A nanobody interface with a DUF5050 domain-containing protein

The starting design was a nanobody (VHH) that met its target, a DUF5050 domain-containing protein, with all three CDR loops and part of its framework. All structures and binding outcomes here were predicted by computer, and none was measured.

Target sequence: MAEVVANTGVSKDSGYLYYLGKDGNVWRTKMARGGKKTGGGPEMVASAGVTREDGFLYYIDKGGNVARSPMARGRK

Starting nanobody: EVQLVESGGGLVQPGRSLTLSCAASGFTVSENVMTWYRQAPGKQRELVAFIQGGWTDYADSVKGRFTISRDNAKNSIYLQMNSLRPEDTALYYCAAYIFDDSSDVKLKVYWGQGTQVTVSS

Predicted structure:
């Protein structure tokens, strides 16, 4: 079951991928597009202070918060 | 070495369904952002769908018809394409956003070779 582990207040902009950096903070990078490259390296968009635990997948949910789901073998 | 191999493309009639697969090696699909892109002739490559943890999202043109999914045991992702239309004709690419070895925060994009989907009467 997925659960929120940090509330960040981030509003997602289209065209960007949001993710939890290994530094425990929320970052974004522009998604790849055709033959054009736009923008520089990743941008930190929020401090979250999250430490990854083994056995969990960490991601940024629709509301902009850090969430996690248990790793399951196969379809479980 | 990161590799992505797409399969499942083909020629289908409008209104039919097709399932694309992308087998990954060199990394774990469940720990990374996985995406489908497509490129129609003469057009720029466009995002179709992505999956990140428990979250999925889609381009407006495919919402309700396409579903991205993941099978962790096979280290693979899929694109279920229903109600296909001629405008879905494109070369479909699997892509992965993976942490760069030189950074705790930078992602690098890896691409597959693509699988052709042709929707025609």

Numbering runs sequentially along each chain, not by an antibody scheme, and residues are the nanobody's unless marked as the target's. In CDR3, Y97 rested on target L17 and M31, F99 lay along target Y19, G21 and K22, and V105 reached target D23 and W27. From CDR2, Q52 and W55 met target Y59, while E31 and V33 of CDR1 touched target M71 and L17, respectively. Framework residues Y37, L47 and W111 leaned on the target loop carrying M31 and A32.

Round 1 tried V105P in CDR3, and computed binding went down. Valine had hydrogen-bonded through its backbone to target Y19 while resting on target D23 and W27. Proline restricts the backbone and lacks an amide hydrogen, which may have disturbed that arrangement, but no reliable pose was available to check.

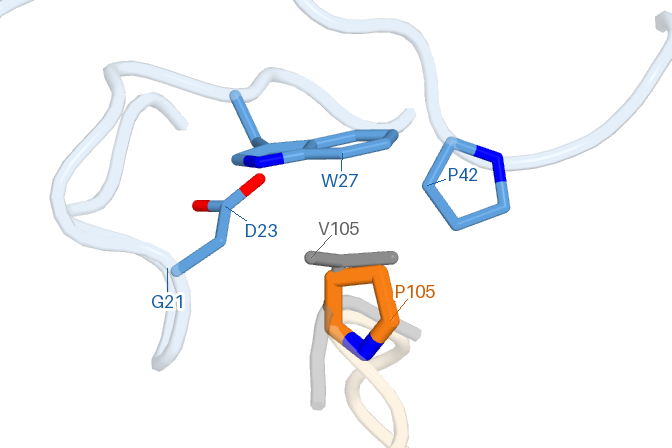
V105P near target G21, D23, W27 and P42, with the old side chain gray, the new one orange and target residues blue. The close-ups each come from a single predicted structure, whose polar contacts are dashed; the description keeps to bonds found in a majority of the models.

With W55Y in CDR2, round 2 raised computed binding greatly and set a new baseline. Tyrosine lay against target Y59 and K62 just as tryptophan had. The smaller ring may have fitted better, though the unchanged partners did not explain the gain.

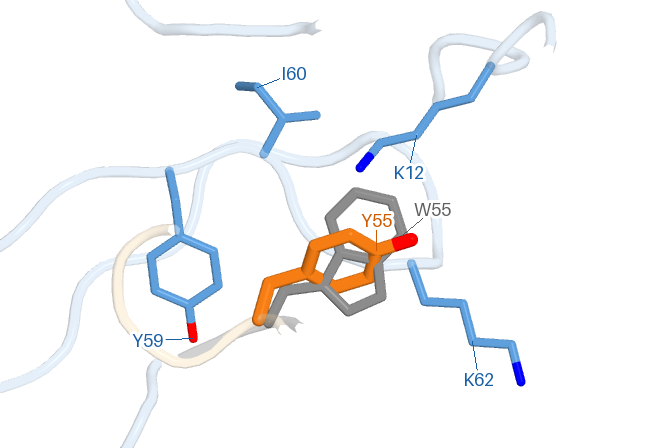
W55Y beside target K12, Y59, I60 and K62.

Round 3 made F99N, and computed binding fell steeply. Phenylalanine had covered target Y19, G21 and K22, whereas the mutant could not be placed with confidence. A small polar amide was probably a poor substitute for a flat ring on that surface.

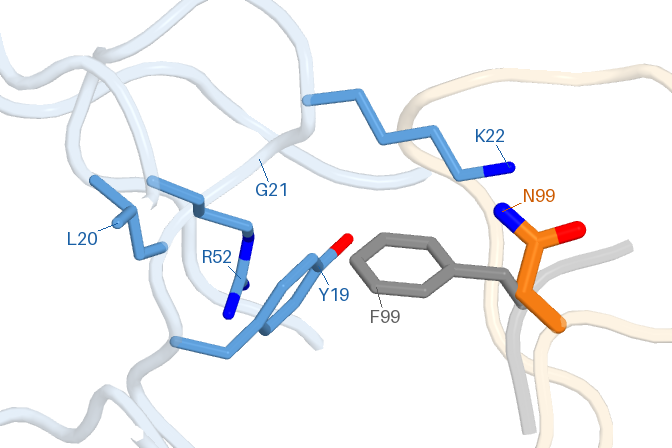
F99N with target Y19, G21, K22 and R52.

Y97L and F99Y together, in round 4, sent computed binding far down. Y97 had contacted target L17 and M31 and hydrogen-bonded to the backbone of target A32, a bond no leucine side chain can make. The added hydroxyl at 99 might also have interfered, and without a dependable pose or separate tests the cause stayed open.

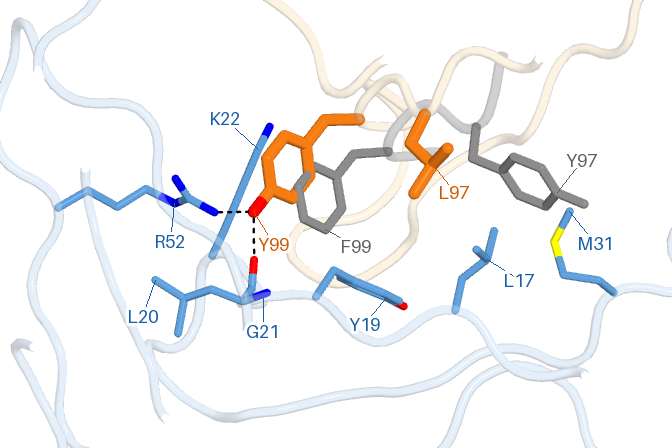
Y97L and F99Y among target L17, Y19, G21, K22 and M31.

Round 5 introduced Q52Y in CDR2, which lowered computed binding. Glutamine had hydrogen-bonded to the backbone of target Y18. Tyrosine stayed on target Y59 but bonded to the backbone of target Y58 instead, and F50 came off target M31. The shorter amide seemed better matched to this part of the target's strands.

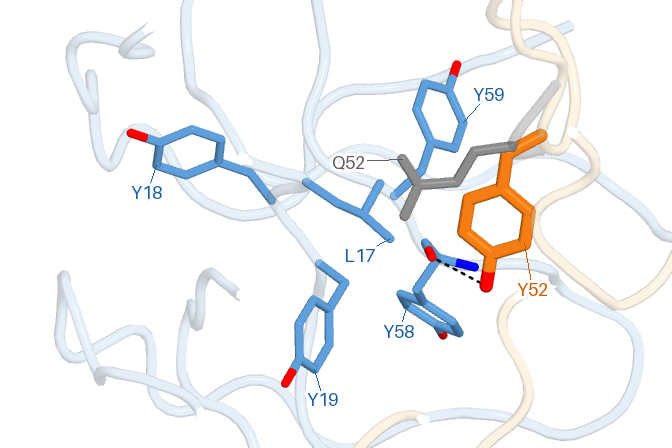
Q52Y near target Y18, Y58 and Y59.

Round 6 paired S30F in CDR1 with L107I in CDR3, and computed binding dropped sharply. F30 reached target L57 and M71, where serine had only grazed the former. I107 kept target Y19 and added target T29 and a backbone hydrogen bond to target K37, but F50 lost target M31. These contacts did not show which mutation was costly.

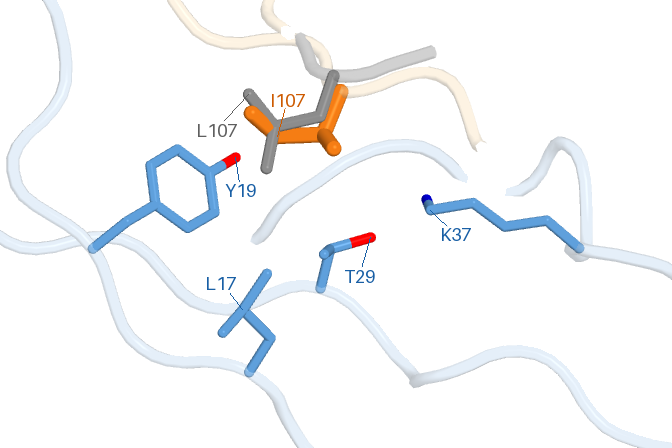
L107I with target L17, Y19, T29 and K37.

In round 7, Y55W and V105I brought computed binding down. Tryptophan held target K62 but lost target Y59. I105 kept its backbone bond and target W27, trading target D23 for target P42. Given round 2, the return to tryptophan was the likelier cause.

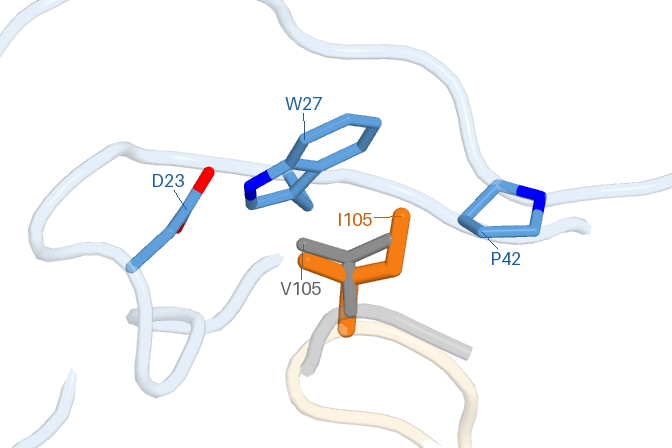
V105I beside target D23, W27 and P42.

Round 8 combined G53F in CDR2 with V105Y, for a large fall in computed binding. Glycine had scarcely met target Y59, while F53 pressed on target L57, Y59 and S69. Y105 exchanged target D23 for target P42, and E31 left target M71. Either new ring may have crowded the interface.

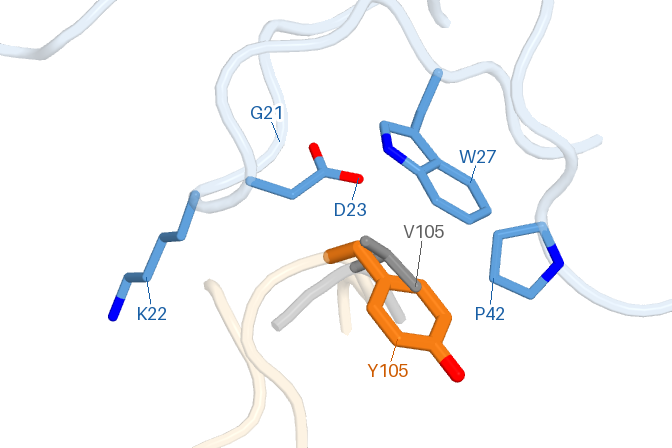
V105Y near target K22, D23, W27 and P42.

Round 9 placed D104P and V109L in CDR3; computed binding went up, and both joined the baseline. P104 no longer nestled against target K22 but preserved the hydrogen bond between their backbones. L109 brushed target A32, where valine had no steady partner. T28 gained a bond to the backbone of target K76, while W111 left target A32. Proline may have steadied the loop, but neither mutation was tested alone.

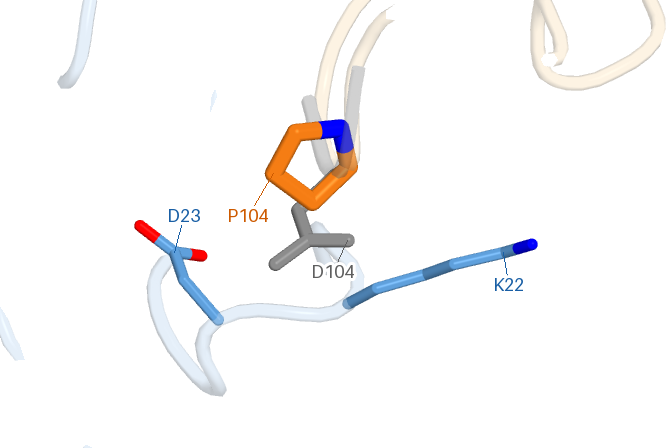
D104P beside target K22 and D23.

F50Y in CDR2 and L107K followed in round 10, and computed binding declined heavily. The nanobody shifted, with position 50 leaving target M31 to touch target M71 and hydrogen-bond to target R52. K107 found no lasting contact where leucine had lain on target Y19. R45 and W111 lost target G35, and the T28 bond broke. Both mutations added polarity at hydrophobic contacts, so either could have contributed.

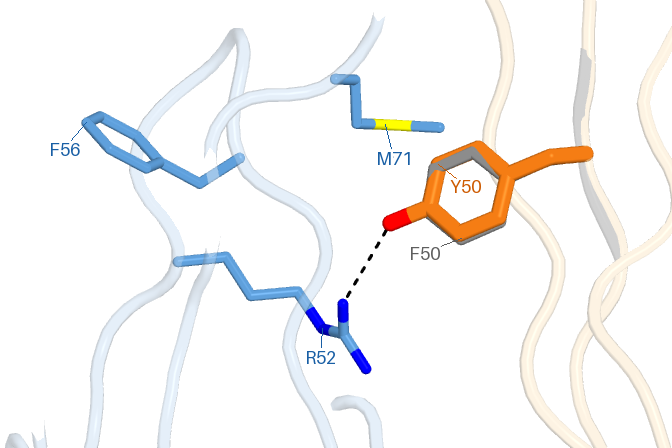
F50Y near target R52, F56 and M71, with the old binder laid onto the new pose.

Round 11 tested K106E in CDR3, and computed binding held about level, leaving the baseline unchanged. Lysine had only skimmed target Y19 and P42. Glutamate settled on target P42, and the T28 bond disappeared. Charge appeared to matter little here.

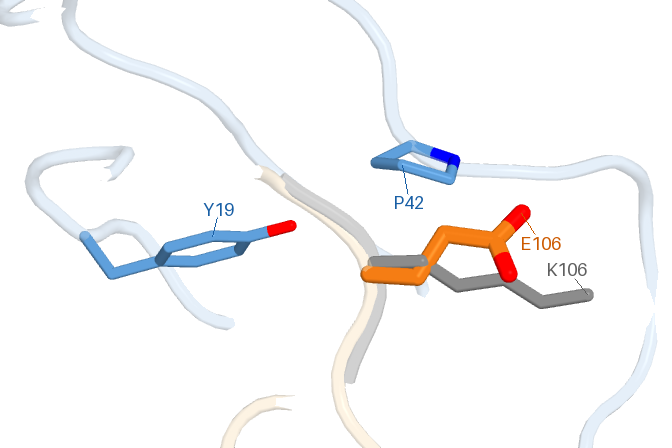
K106E with target Y19 and P42.

In round 12, S30F with F99N pulled computed binding far below the baseline. F30 spread over target L57, P70 and M71, but N99 retained only a faint touch on target K22. Y55 lost target D61, and the T28 and W111 hydrogen bonds vanished. Round 3 suggested that removing the ring at 99 could suffice to explain the fall.

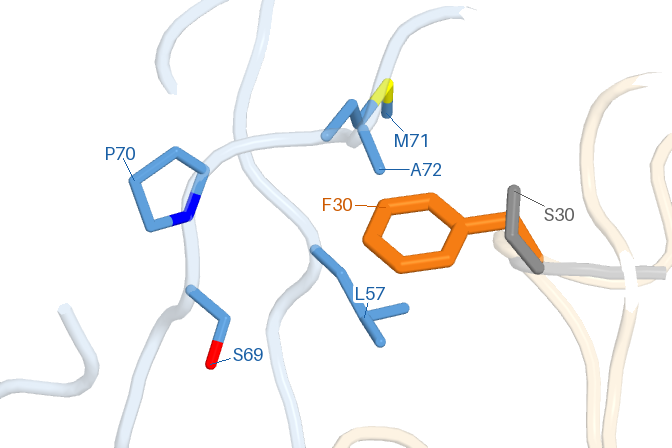
S30F among target L57, S69, P70 and M71.

Round 13 made L107Y alone, and computed binding plunged. The pose moved, carrying position 107 from target Y19 to target L57, while F99 lost target G21 and K22 and the T28 bond broke. Tyrosine was probably too bulky for the place leucine had occupied.

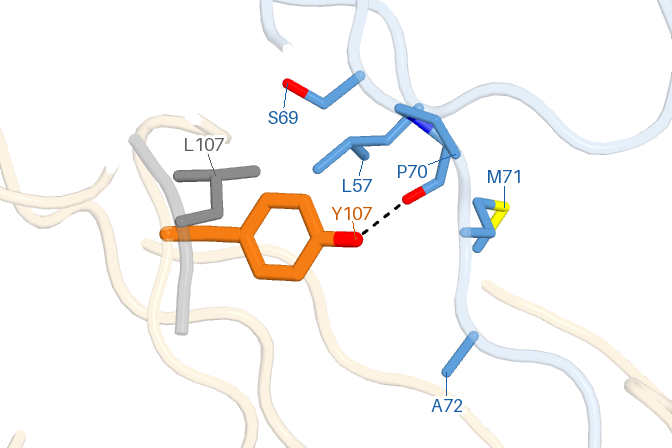
L107Y near target L57, P70 and M71, with the old binder superimposed on the new pose.

V33I in CDR1, in round 14, left computed binding about the same and was not kept. Either side chain rested on target L17. Y97 lost target M31 and W111 lost its bond to target G35, with no evident net cost.

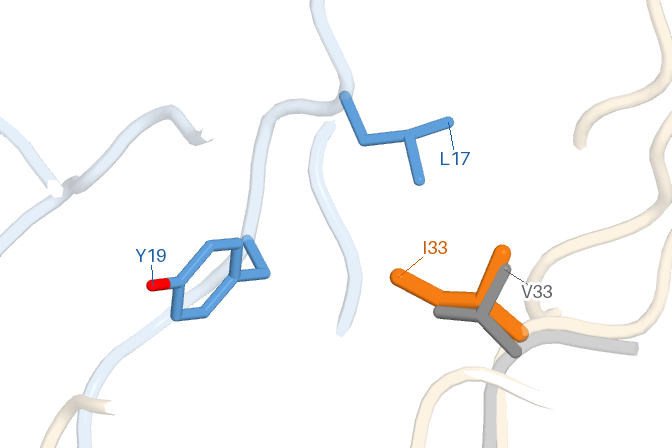
V33I beside target L17 and Y19.

Round 15 brought in S30I and Y55I, which raised computed binding and became the baseline. I30 turned serine's glancing touch on target L57 into packing against target L57 and M71. I55 kept tyrosine's partners, target Y59, D61 and K62, though the T28 bond was lost. Covering the hydrophobic leucine and methionine plausibly helped, but the gain belonged to the pair of mutations.

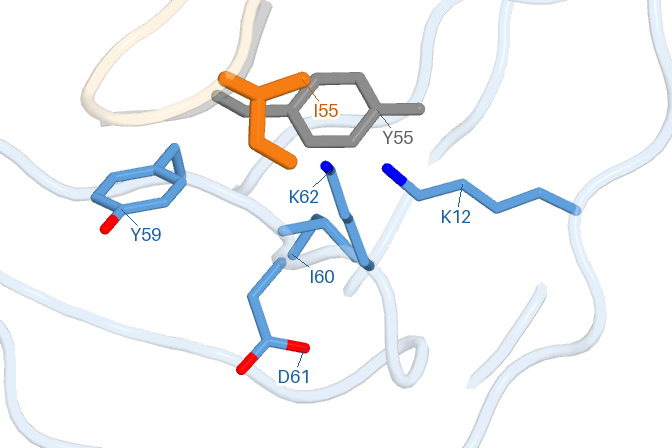
Y55I with target Y59, I60, D61 and K62.

Round 16 reversed a CDR1 charge with E31R, and computed binding hardly moved, so glutamate stayed. Both residues leaned on target M71, suggesting that the contact used the side chain's carbon stem more than its charged tip.

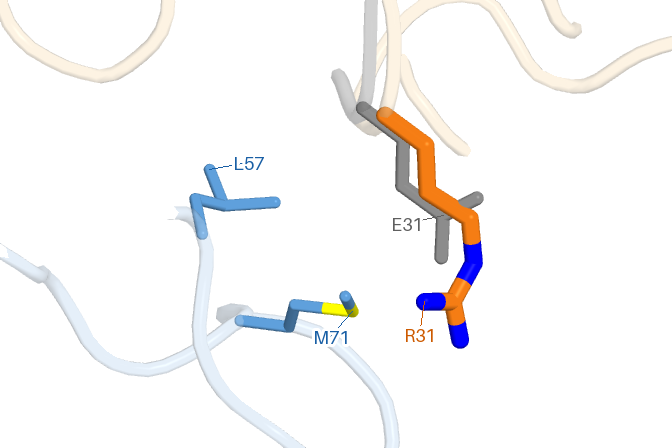
E31R near target L57 and M71.

Round 17 tried F50Y alone; computed binding was essentially unchanged, and the baseline stood. Tyrosine sat on target M31 as phenylalanine had. Although the baseline had changed since round 10, this pointed to L107K as the likelier source of that loss.

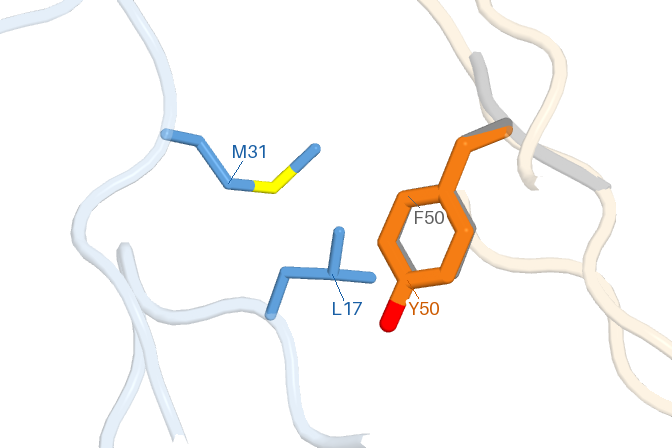
F50Y beside target L17 and M31.

The best design was the round 15 baseline, which differed from the start by S30I, W55I, D104P and V109L. Its computed binding was far higher than the starting design's, and its interface was confidently predicted.

Best design: EVQLVESGGGLVQPGRSLTLSCAASGFTVIENVMTWYRQAPGKQRELVAFIQGGITDYADSVKGRFTISRDNAKNSIYLQMNSLRPEDTALYYCAAYIFDDSSPVKLKLYWGQGTQVTVSS

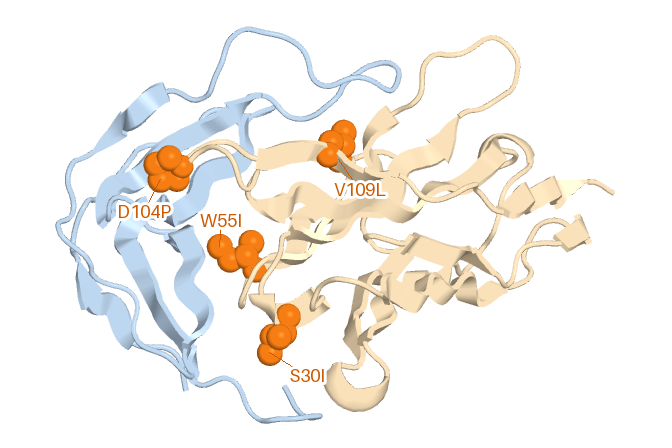
The whole final complex, with the target pale blue, the binder pale orange and side chains that differ from the start as orange spheres.

The predictions favored a hydrophobic CDR3 over the target stretch from L17 to K22. The clearest preferences were phenylalanine at 99 and leucine at 107, both on target Y19. The best design also kept Y97 on target L17 and M31, backbone hydrogen bonds from P104 and V105, and Q52 bonded to target Y18. Around these, the predictions favored isoleucines together at 30, on target L57 and M71, and at 55, on target Y59, D61 and K62, where tyrosine also outranked tryptophan. Either phenylalanine or tyrosine at 50 suited target M31, whose loop was also held by Y37, R45, L47 and W111. Charge reversals at 31 and 106 were tolerated, as was isoleucine at 33.

The predictions argued against asparagine at 99, proline at 105, tyrosine at 52 or 107, and probably lysine at 107. Phenylalanine at 30 or 53 and leucine at 97 appeared only in pairs that fared poorly, so the evidence against each was less direct.